# Side-chain edits in a minibinder against PatD

The target was the heterocyst frequency control protein PatD from *Cylindrospermopsis raciborskii*.

Target sequence: MSFKYQKYQELKTLVELLLSDVNKAHVYDPTWKSLLGEISGFFAREIAVFTDLESRQQSYQTEISKQIRLLELDMMFLQSAKQTLTIKSRLESIQQRAEILIRYCQNILEISY

Starting binder, 86 residues: SRAELEQIVFLQLMGRLQARGAVSSGAMMRIWLGEPRPAERELLAIVRRAAARGEREGLSDEEAVRLAEREARRFTPDRPELLRNN

A model of the two together, with the target as the first chain:
């Protein structure tokens, strides 16, 4: 099992933890910002430093980076949301984006064996 | 700090413009990802100027947001096609 494979597995696990928490919730939980910070930091330290990536791997790394940044934006909007419908919409957006991230991690894991 | 005030002004201004249909999700994403189109660069400049003034003059977050909203009204809020998704 490659070193890169292990790092994408760890990222996937962190995102699954966030998704599990968000799926159970009806309001913002401050621990989600902390967990997203762990996801972003882990990606930056352990994955974004990879070089010599194959074209498909590079595409997934780029898209994962974008989705993490967009999750950060959604989280900030959720943190400031006051209206129930707005909160629900932001929660759904975060759920959908986390699911996309998990799928990207799974896809690149299937390439990197 | 100035960076923190910029983020607050960005989020509040974008939220208010989006609620009015004046800015698309795509435009906000491009600004956030660092890939702004010309009109989106103008919005980003508005945010930065309001934050800089807010820091310099000790304005509250809301005061800085209102400065940015006033400038954005003059430049882009009545023309949603400039801030469209495509």
């Amino acid at each position: 099992m490659s070193f890169k494979y292990q790092k994408y597995q760890e990222l996937k696990t962190l995102v699954e933890l966030l998704l599990s928490d968000v799926n159970k919730a009806h309001v913002y939980d401050p621990t989600w910002k902390s967990l997203l910070g762990e996801i972003s930091g882990f990606f930056a330290r352990e994955i974004a430093v990879f070089t010599d990536l194959e074209s498909r791997q590079q595409s997934y790394q780029t898209e994962i980076s974008k989705q993490i940044r967009l999750l950060e934006l959604d989280m900030m909007f959720l943190q400031s949301a006051k209206q129930t419908l707005t909160i629900k919409s932001r929660l759904e957006s975060i759920q959908q984006r986390a699911e996309i991230l998990i799928r990207y991690c799974q896809n690149i894991l299937e390439i990197s064996y | 700090s100035r960076a923190e005030l910029e983020q607050i002004v960005f989020l509040q201004l974008m939220g208010r413009l989006q609620a009015r249909g004046a800015v698309s999700s795509g435009a906000m994403m491009r600004i956030w990802l660092g890939e702004p189109r010309p009109a989106e660069r103008e919005l980003l400049a508005i945010v930065r100027r309001a934050a800089a003034r807010g820091e310099r003059e000790g304005l509250s977050d809301e005061e800085a947001v209102r400065l940015a909203e006033r400038e954005a009204r003059r430049f882009t809020p009545d023309r949603p096609e400039l801030l469209r998704n495509n």

The site lay on a helical surface of PatD, comprising the hydrophobic L70, L73, M76 and F77, the small polar S80, and the basic K66, R69, R90 and R97. All structures and binding changes described here were computed with a model, and none was measured.

In the starting binder, helix 1 placed Q7 against target M76, and L11 against M76 and F77. Helix 2 contributed M29, W32 and L33, which gathered around target R69 and L70. Each variant was made from the running best, initially this starting design, and compared with it.

## G15->M/W32->Y

G15->M/W32->Y was expected to weaken binding. Binder W32 had packed against target R69, L73 and M76 and formed hydrogen bonds with R69, while G15 on helix 1 only grazed target F77. The variant could not be placed confidently on PatD. Tyrosine may have lacked the reach of the indole ring, or methionine may have crowded the interface, but the effects could not be separated.

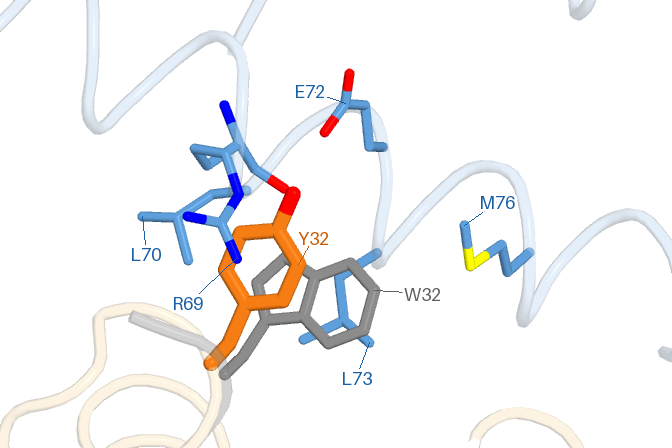
W32->Y is overlaid on the earlier pose near target R69, L73 and M76, with the old side chain gray, the new one orange and target residues blue. Here and below, any dashes link polar atoms that lie close in one sampled model; only those that persist from model to model count as bonds in the text.

## L33->E

The predicted binding outlook for L33->E was negative. Binder L33 had rested on target R69 and L70, and no reliable pose emerged with glutamate. An acid might seem suited to a neighboring arginine, but the leucine probably served to cover nonpolar surface, where burying a charge is costly.

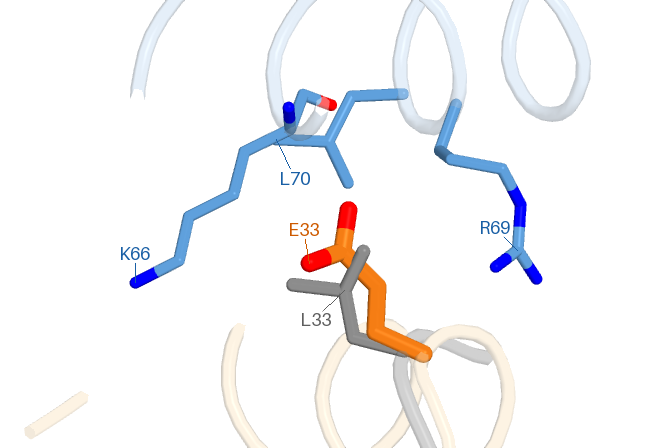
L33->E is laid onto the earlier pose beside target K66, R69 and L70.

## Q12->T

As far as binding the target went, Q12->T was predicted to be detrimental. Q12, on binder helix 1, had only brushed target S80, and the variant's placement was uncertain. So marginal a contact did not explain the loss.

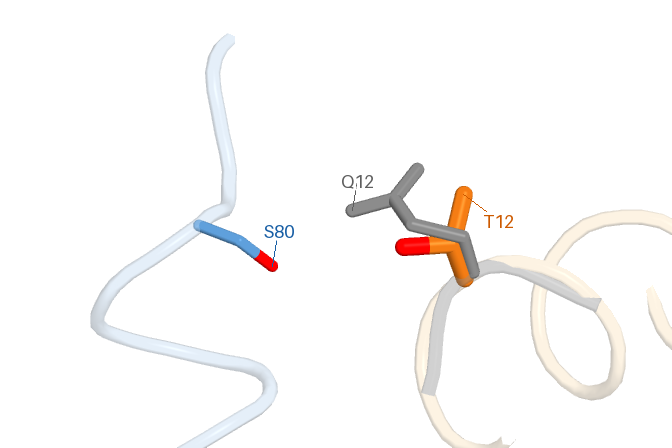
Q12->T is superimposed on the earlier pose near target S80.

## L33->F

Weaker binding to the target was computed for L33->F. The leucine's packing against target R69 and L70 gave way to an uncertain binding arrangement. Phenylalanine is also hydrophobic, so this position appeared to depend on size and shape as well.

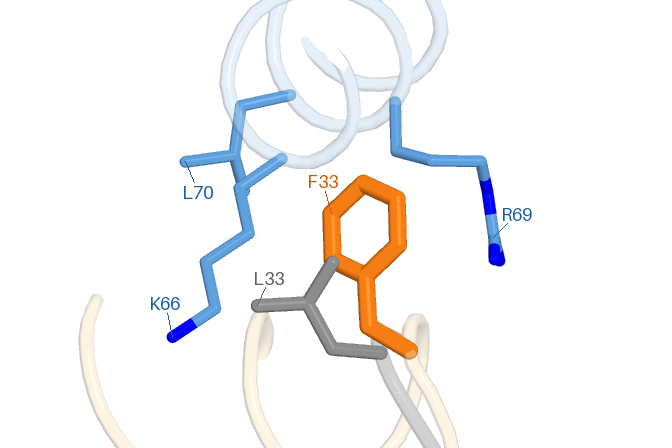
L33->F is shown on the earlier pose with target K66, R69 and L70.

## Q18->Y

Compared with the running best, Q18->Y in the binder produced looser predicted binding. Q18 on helix 1 had made glancing contact with target R90, and the variant had no dependable pose. A rigid ring may have been harder to accommodate than a flexible amide.

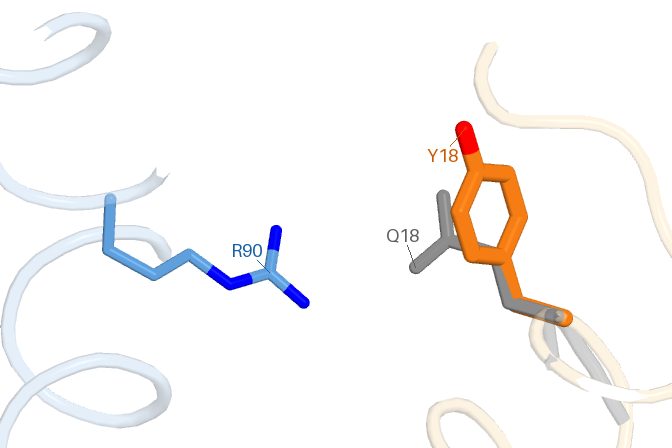
Q18->Y is overlaid on the earlier pose next to target R90.

## Q7->H/F10->D

Q7->H/F10->D was expected to weaken binding. On binder helix 1, Q7 had leaned on target M76 and F10 had lightly touched L73. The model could not settle where the variant sat. Aspartate beside a hydrophobic patch was a plausible liability, although neither edit was tested alone.

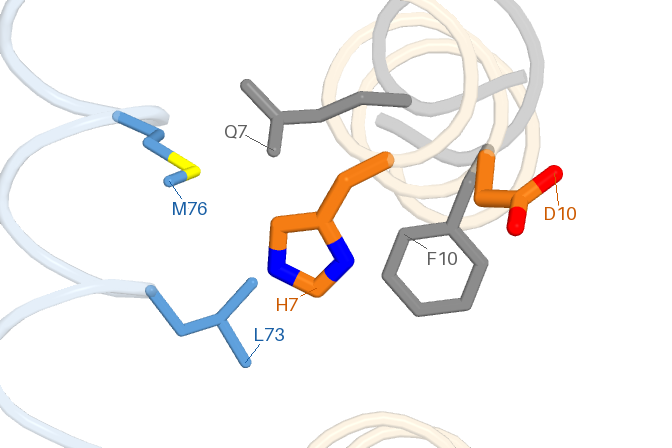
Q7->H/F10->D is laid onto the earlier pose by target L73 and M76.

## L11->V

The predicted binding outlook for L11->V was strongly positive, and this variant became the running best. Valine met the same target residues as leucine, M76 and F77, while the neighboring binder F10 now packed against target L73. The shorter, beta-branched side chain may have let helix 1 sit more snugly on the hydrophobic patch.

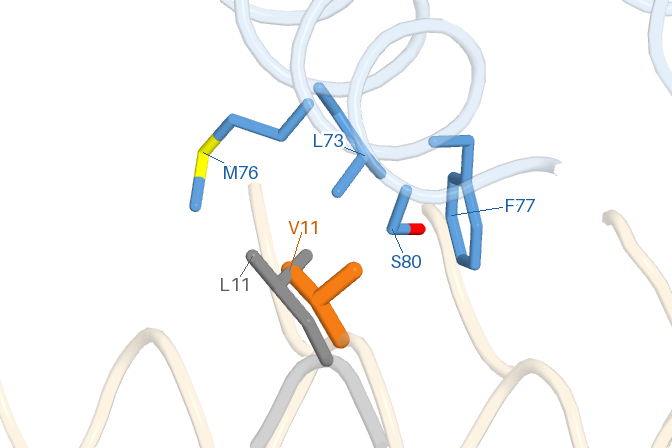
L11->V is shown among target L73, M76, F77 and S80.

## Q18->R

For binding to the target, Q18->R was predicted to be severely detrimental. Binder Q18 had skimmed target F77 and R90, whereas arginine brought a positive charge close to that of R90. Repulsion was the likely cause.

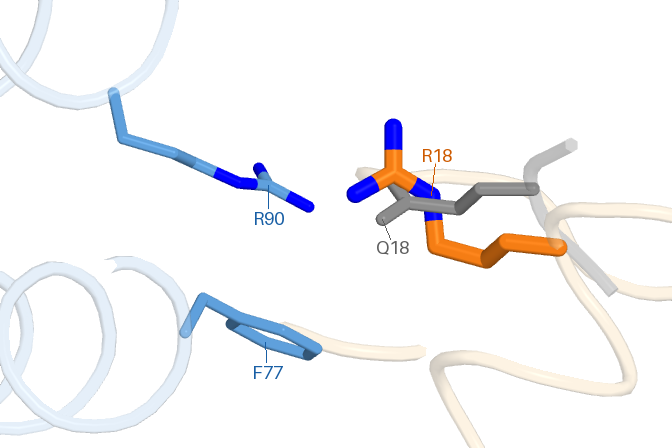
Q18->R is shown with target F77 and R90.

## R20->A/D78->G

Tighter binding was computed for R20->A/D78->G, and both edits were carried forward. Neither binder position, 20 in helix 1 or 78 in a loop, made a persistent contact with PatD before or after. The contacts therefore left the gain unexplained, and neither edit could be credited alone.

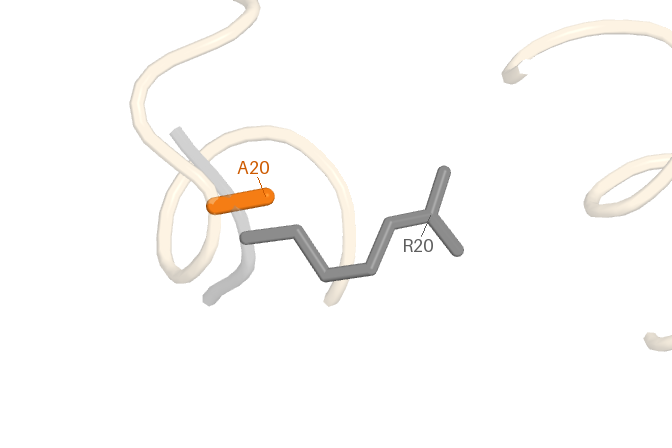
R20->A is shown with no target residue near enough to draw.

## M28->I

Against the running best, M28->I produced tighter modelled binding and was kept. On binder helix 2, methionine had contacted target L73 and F77, while isoleucine retained only F77. Elsewhere, binder M14 gained packing against F77 and Q18 gained a hydrogen bond to target R90, although F10 lost its packing on L73. The compact isoleucine may have shifted how the helices were seated, so that an edit in one helix improved the contacts of the other.

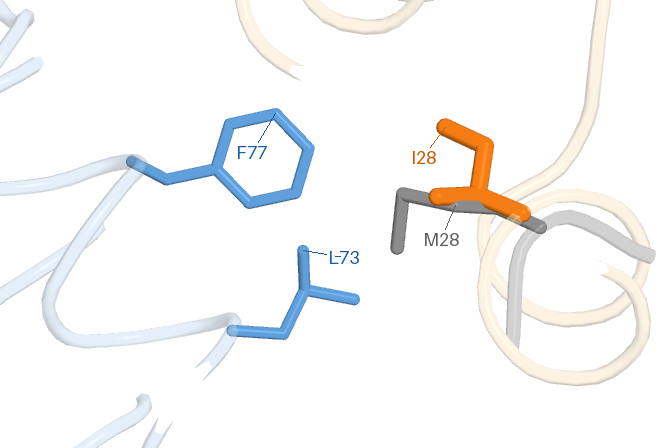
M28->I is shown beside target L73 and F77.

## W32->I

W32->I was expected to weaken binding greatly. Binder W32 had covered target L73 and M76, with hydrogen bonds from its backbone to R69 and from its side chain to the R69 backbone. No trustworthy pose remained after the edit. Isoleucine has neither a broad ring nor a side-chain hydrogen bond donor, and both losses may have mattered.

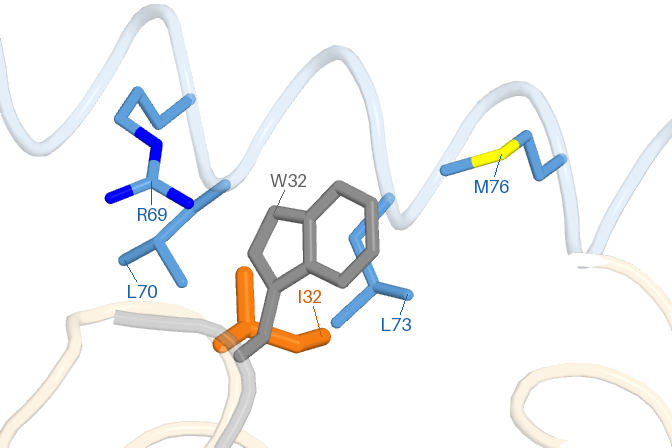
W32->I is overlaid on the earlier pose with target R69, L70, L73 and M76.

## L33->E in the updated binder

The predicted binding outlook for L33->E in this background was strongly negative. Binder L33 now lay against target K66 as well as R69 and L70, and glutamate again left the placement unresolved. The nearby positive charges apparently could not compensate for lost nonpolar packing.

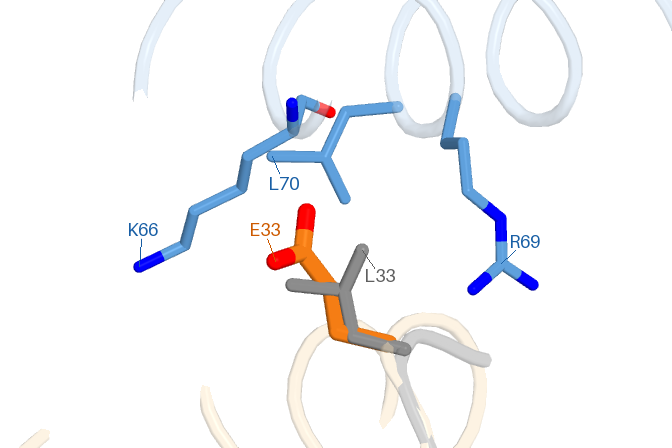
L33->E is superimposed on the running best's pose near target K66, R69 and L70.

## M14->V/L33->P

As far as predicted binding went, M14->V/L33->P was highly detrimental. Binder M14 had contacted target F77, and L33 had covered K66, R69 and L70. The variant yielded no convincing complex. Proline lacks a backbone NH and may have distorted helix 2, while valine may have fallen short of F77. Their shares of the loss were unknown.

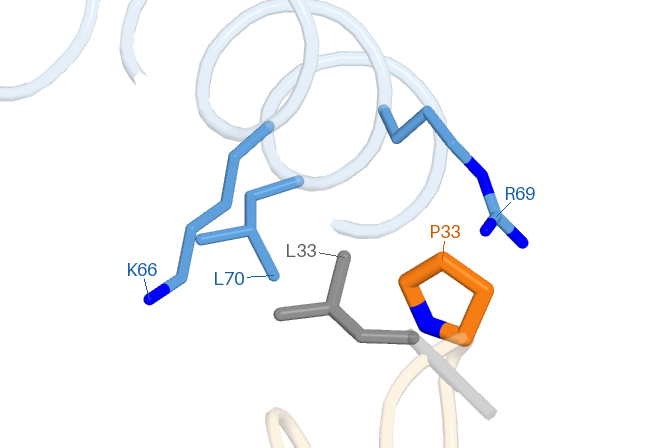
L33->P is laid onto the earlier pose beside target K66, R69 and L70.

## Q18->W

Weaker binding was computed for Q18->W. The binder glutamine's hydrogen bond to target R90 was replaced by packing against the same residue. Aromatic rings often pair well with arginine, but here, as with tyrosine, the slimmer amide appeared to fit better.

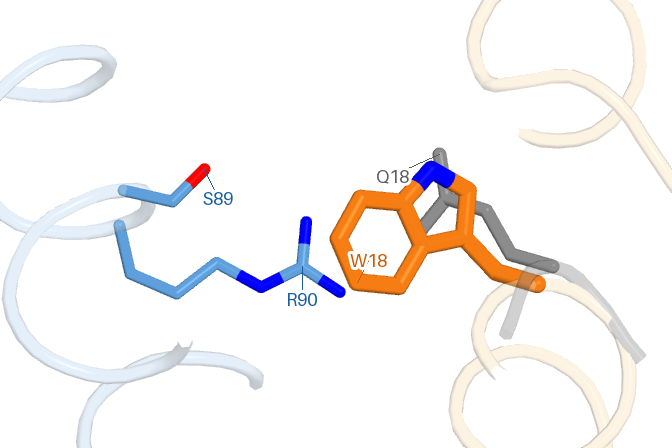
Q18->W is shown next to target S89 and R90.

## V11->I/Q12->F

Compared with the running best, V11->I/Q12->F produced roughly equivalent predicted binding and was not kept. Binder I11 preserved the contacts with target M76 and F77, and F12 packed against S80, which glutamine had scarcely reached. Position 11 may tolerate either beta-branched residue, although opposing effects of the two edits could also have cancelled.

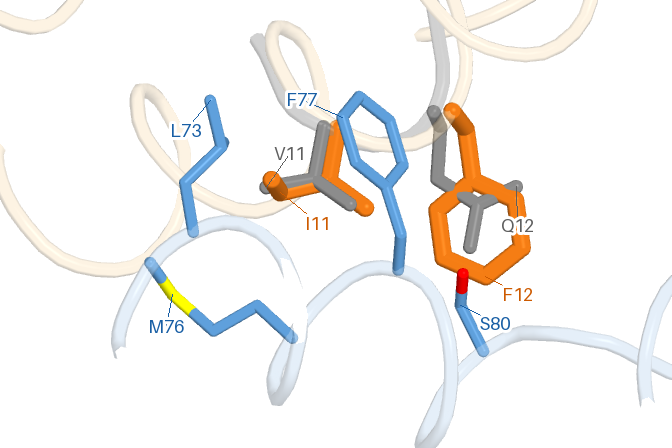
V11->I/Q12->F is shown with target L73, M76, F77 and S80.

## M29->F

M29->F was expected to leave binding about as it was, and the running best stood. Binder M29 had rested on target L70, and phenylalanine reached L73 as well. The position seemed to have room for a ring, but the added contact brought no clear predicted benefit.

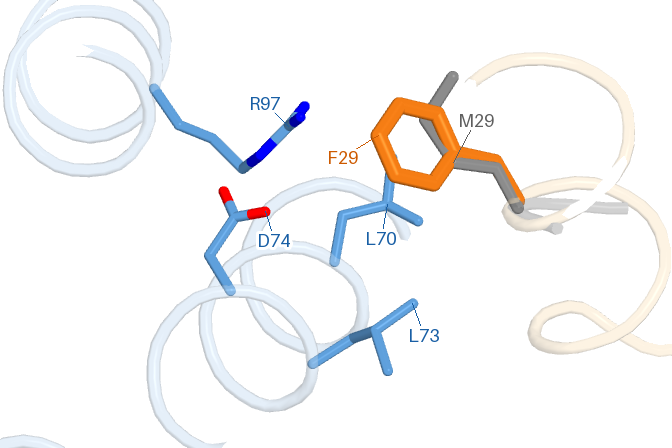
M29->F is shown near target L70, L73, D74 and R97.

## L11->V/R20->A/M28->I/D78->G

The best design overall combined these four edits and was predicted to bind far better than the start, with a confidently modelled interface.

Final binder: SRAELEQIVFVQLMGRLQAAGAVSSGAIMRIWLGEPRPAERELLAIVRRAAARGEREGLSDEEAVRLAEREARRFTPGRPELLRNN

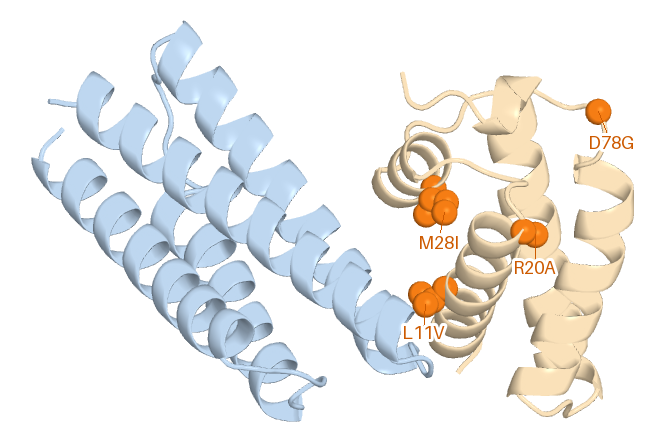
The final complex is shown with the target pale blue, the binder pale orange and the side chains that differ from the start as orange spheres.

The predictions favored a binder that covered PatD's hydrophobic patch with closely fitting side chains. Around target M76 and F77, this meant compact, beta-branched residues at binder positions 11 and 28, supported by Q7 and M14. Position 32 favored tryptophan, which combined packing with hydrogen bonds to target R69, and position 33 favored leucine against K66, R69 and L70. Binder position 29 accepted methionine or phenylalanine over target L70, while position 18 did best with a neutral glutamine facing R90.

The predictions argued against replacing binder W32, placing an acid, an aromatic ring or probably a proline at position 33, and putting a positive charge or a bulky ring at position 18.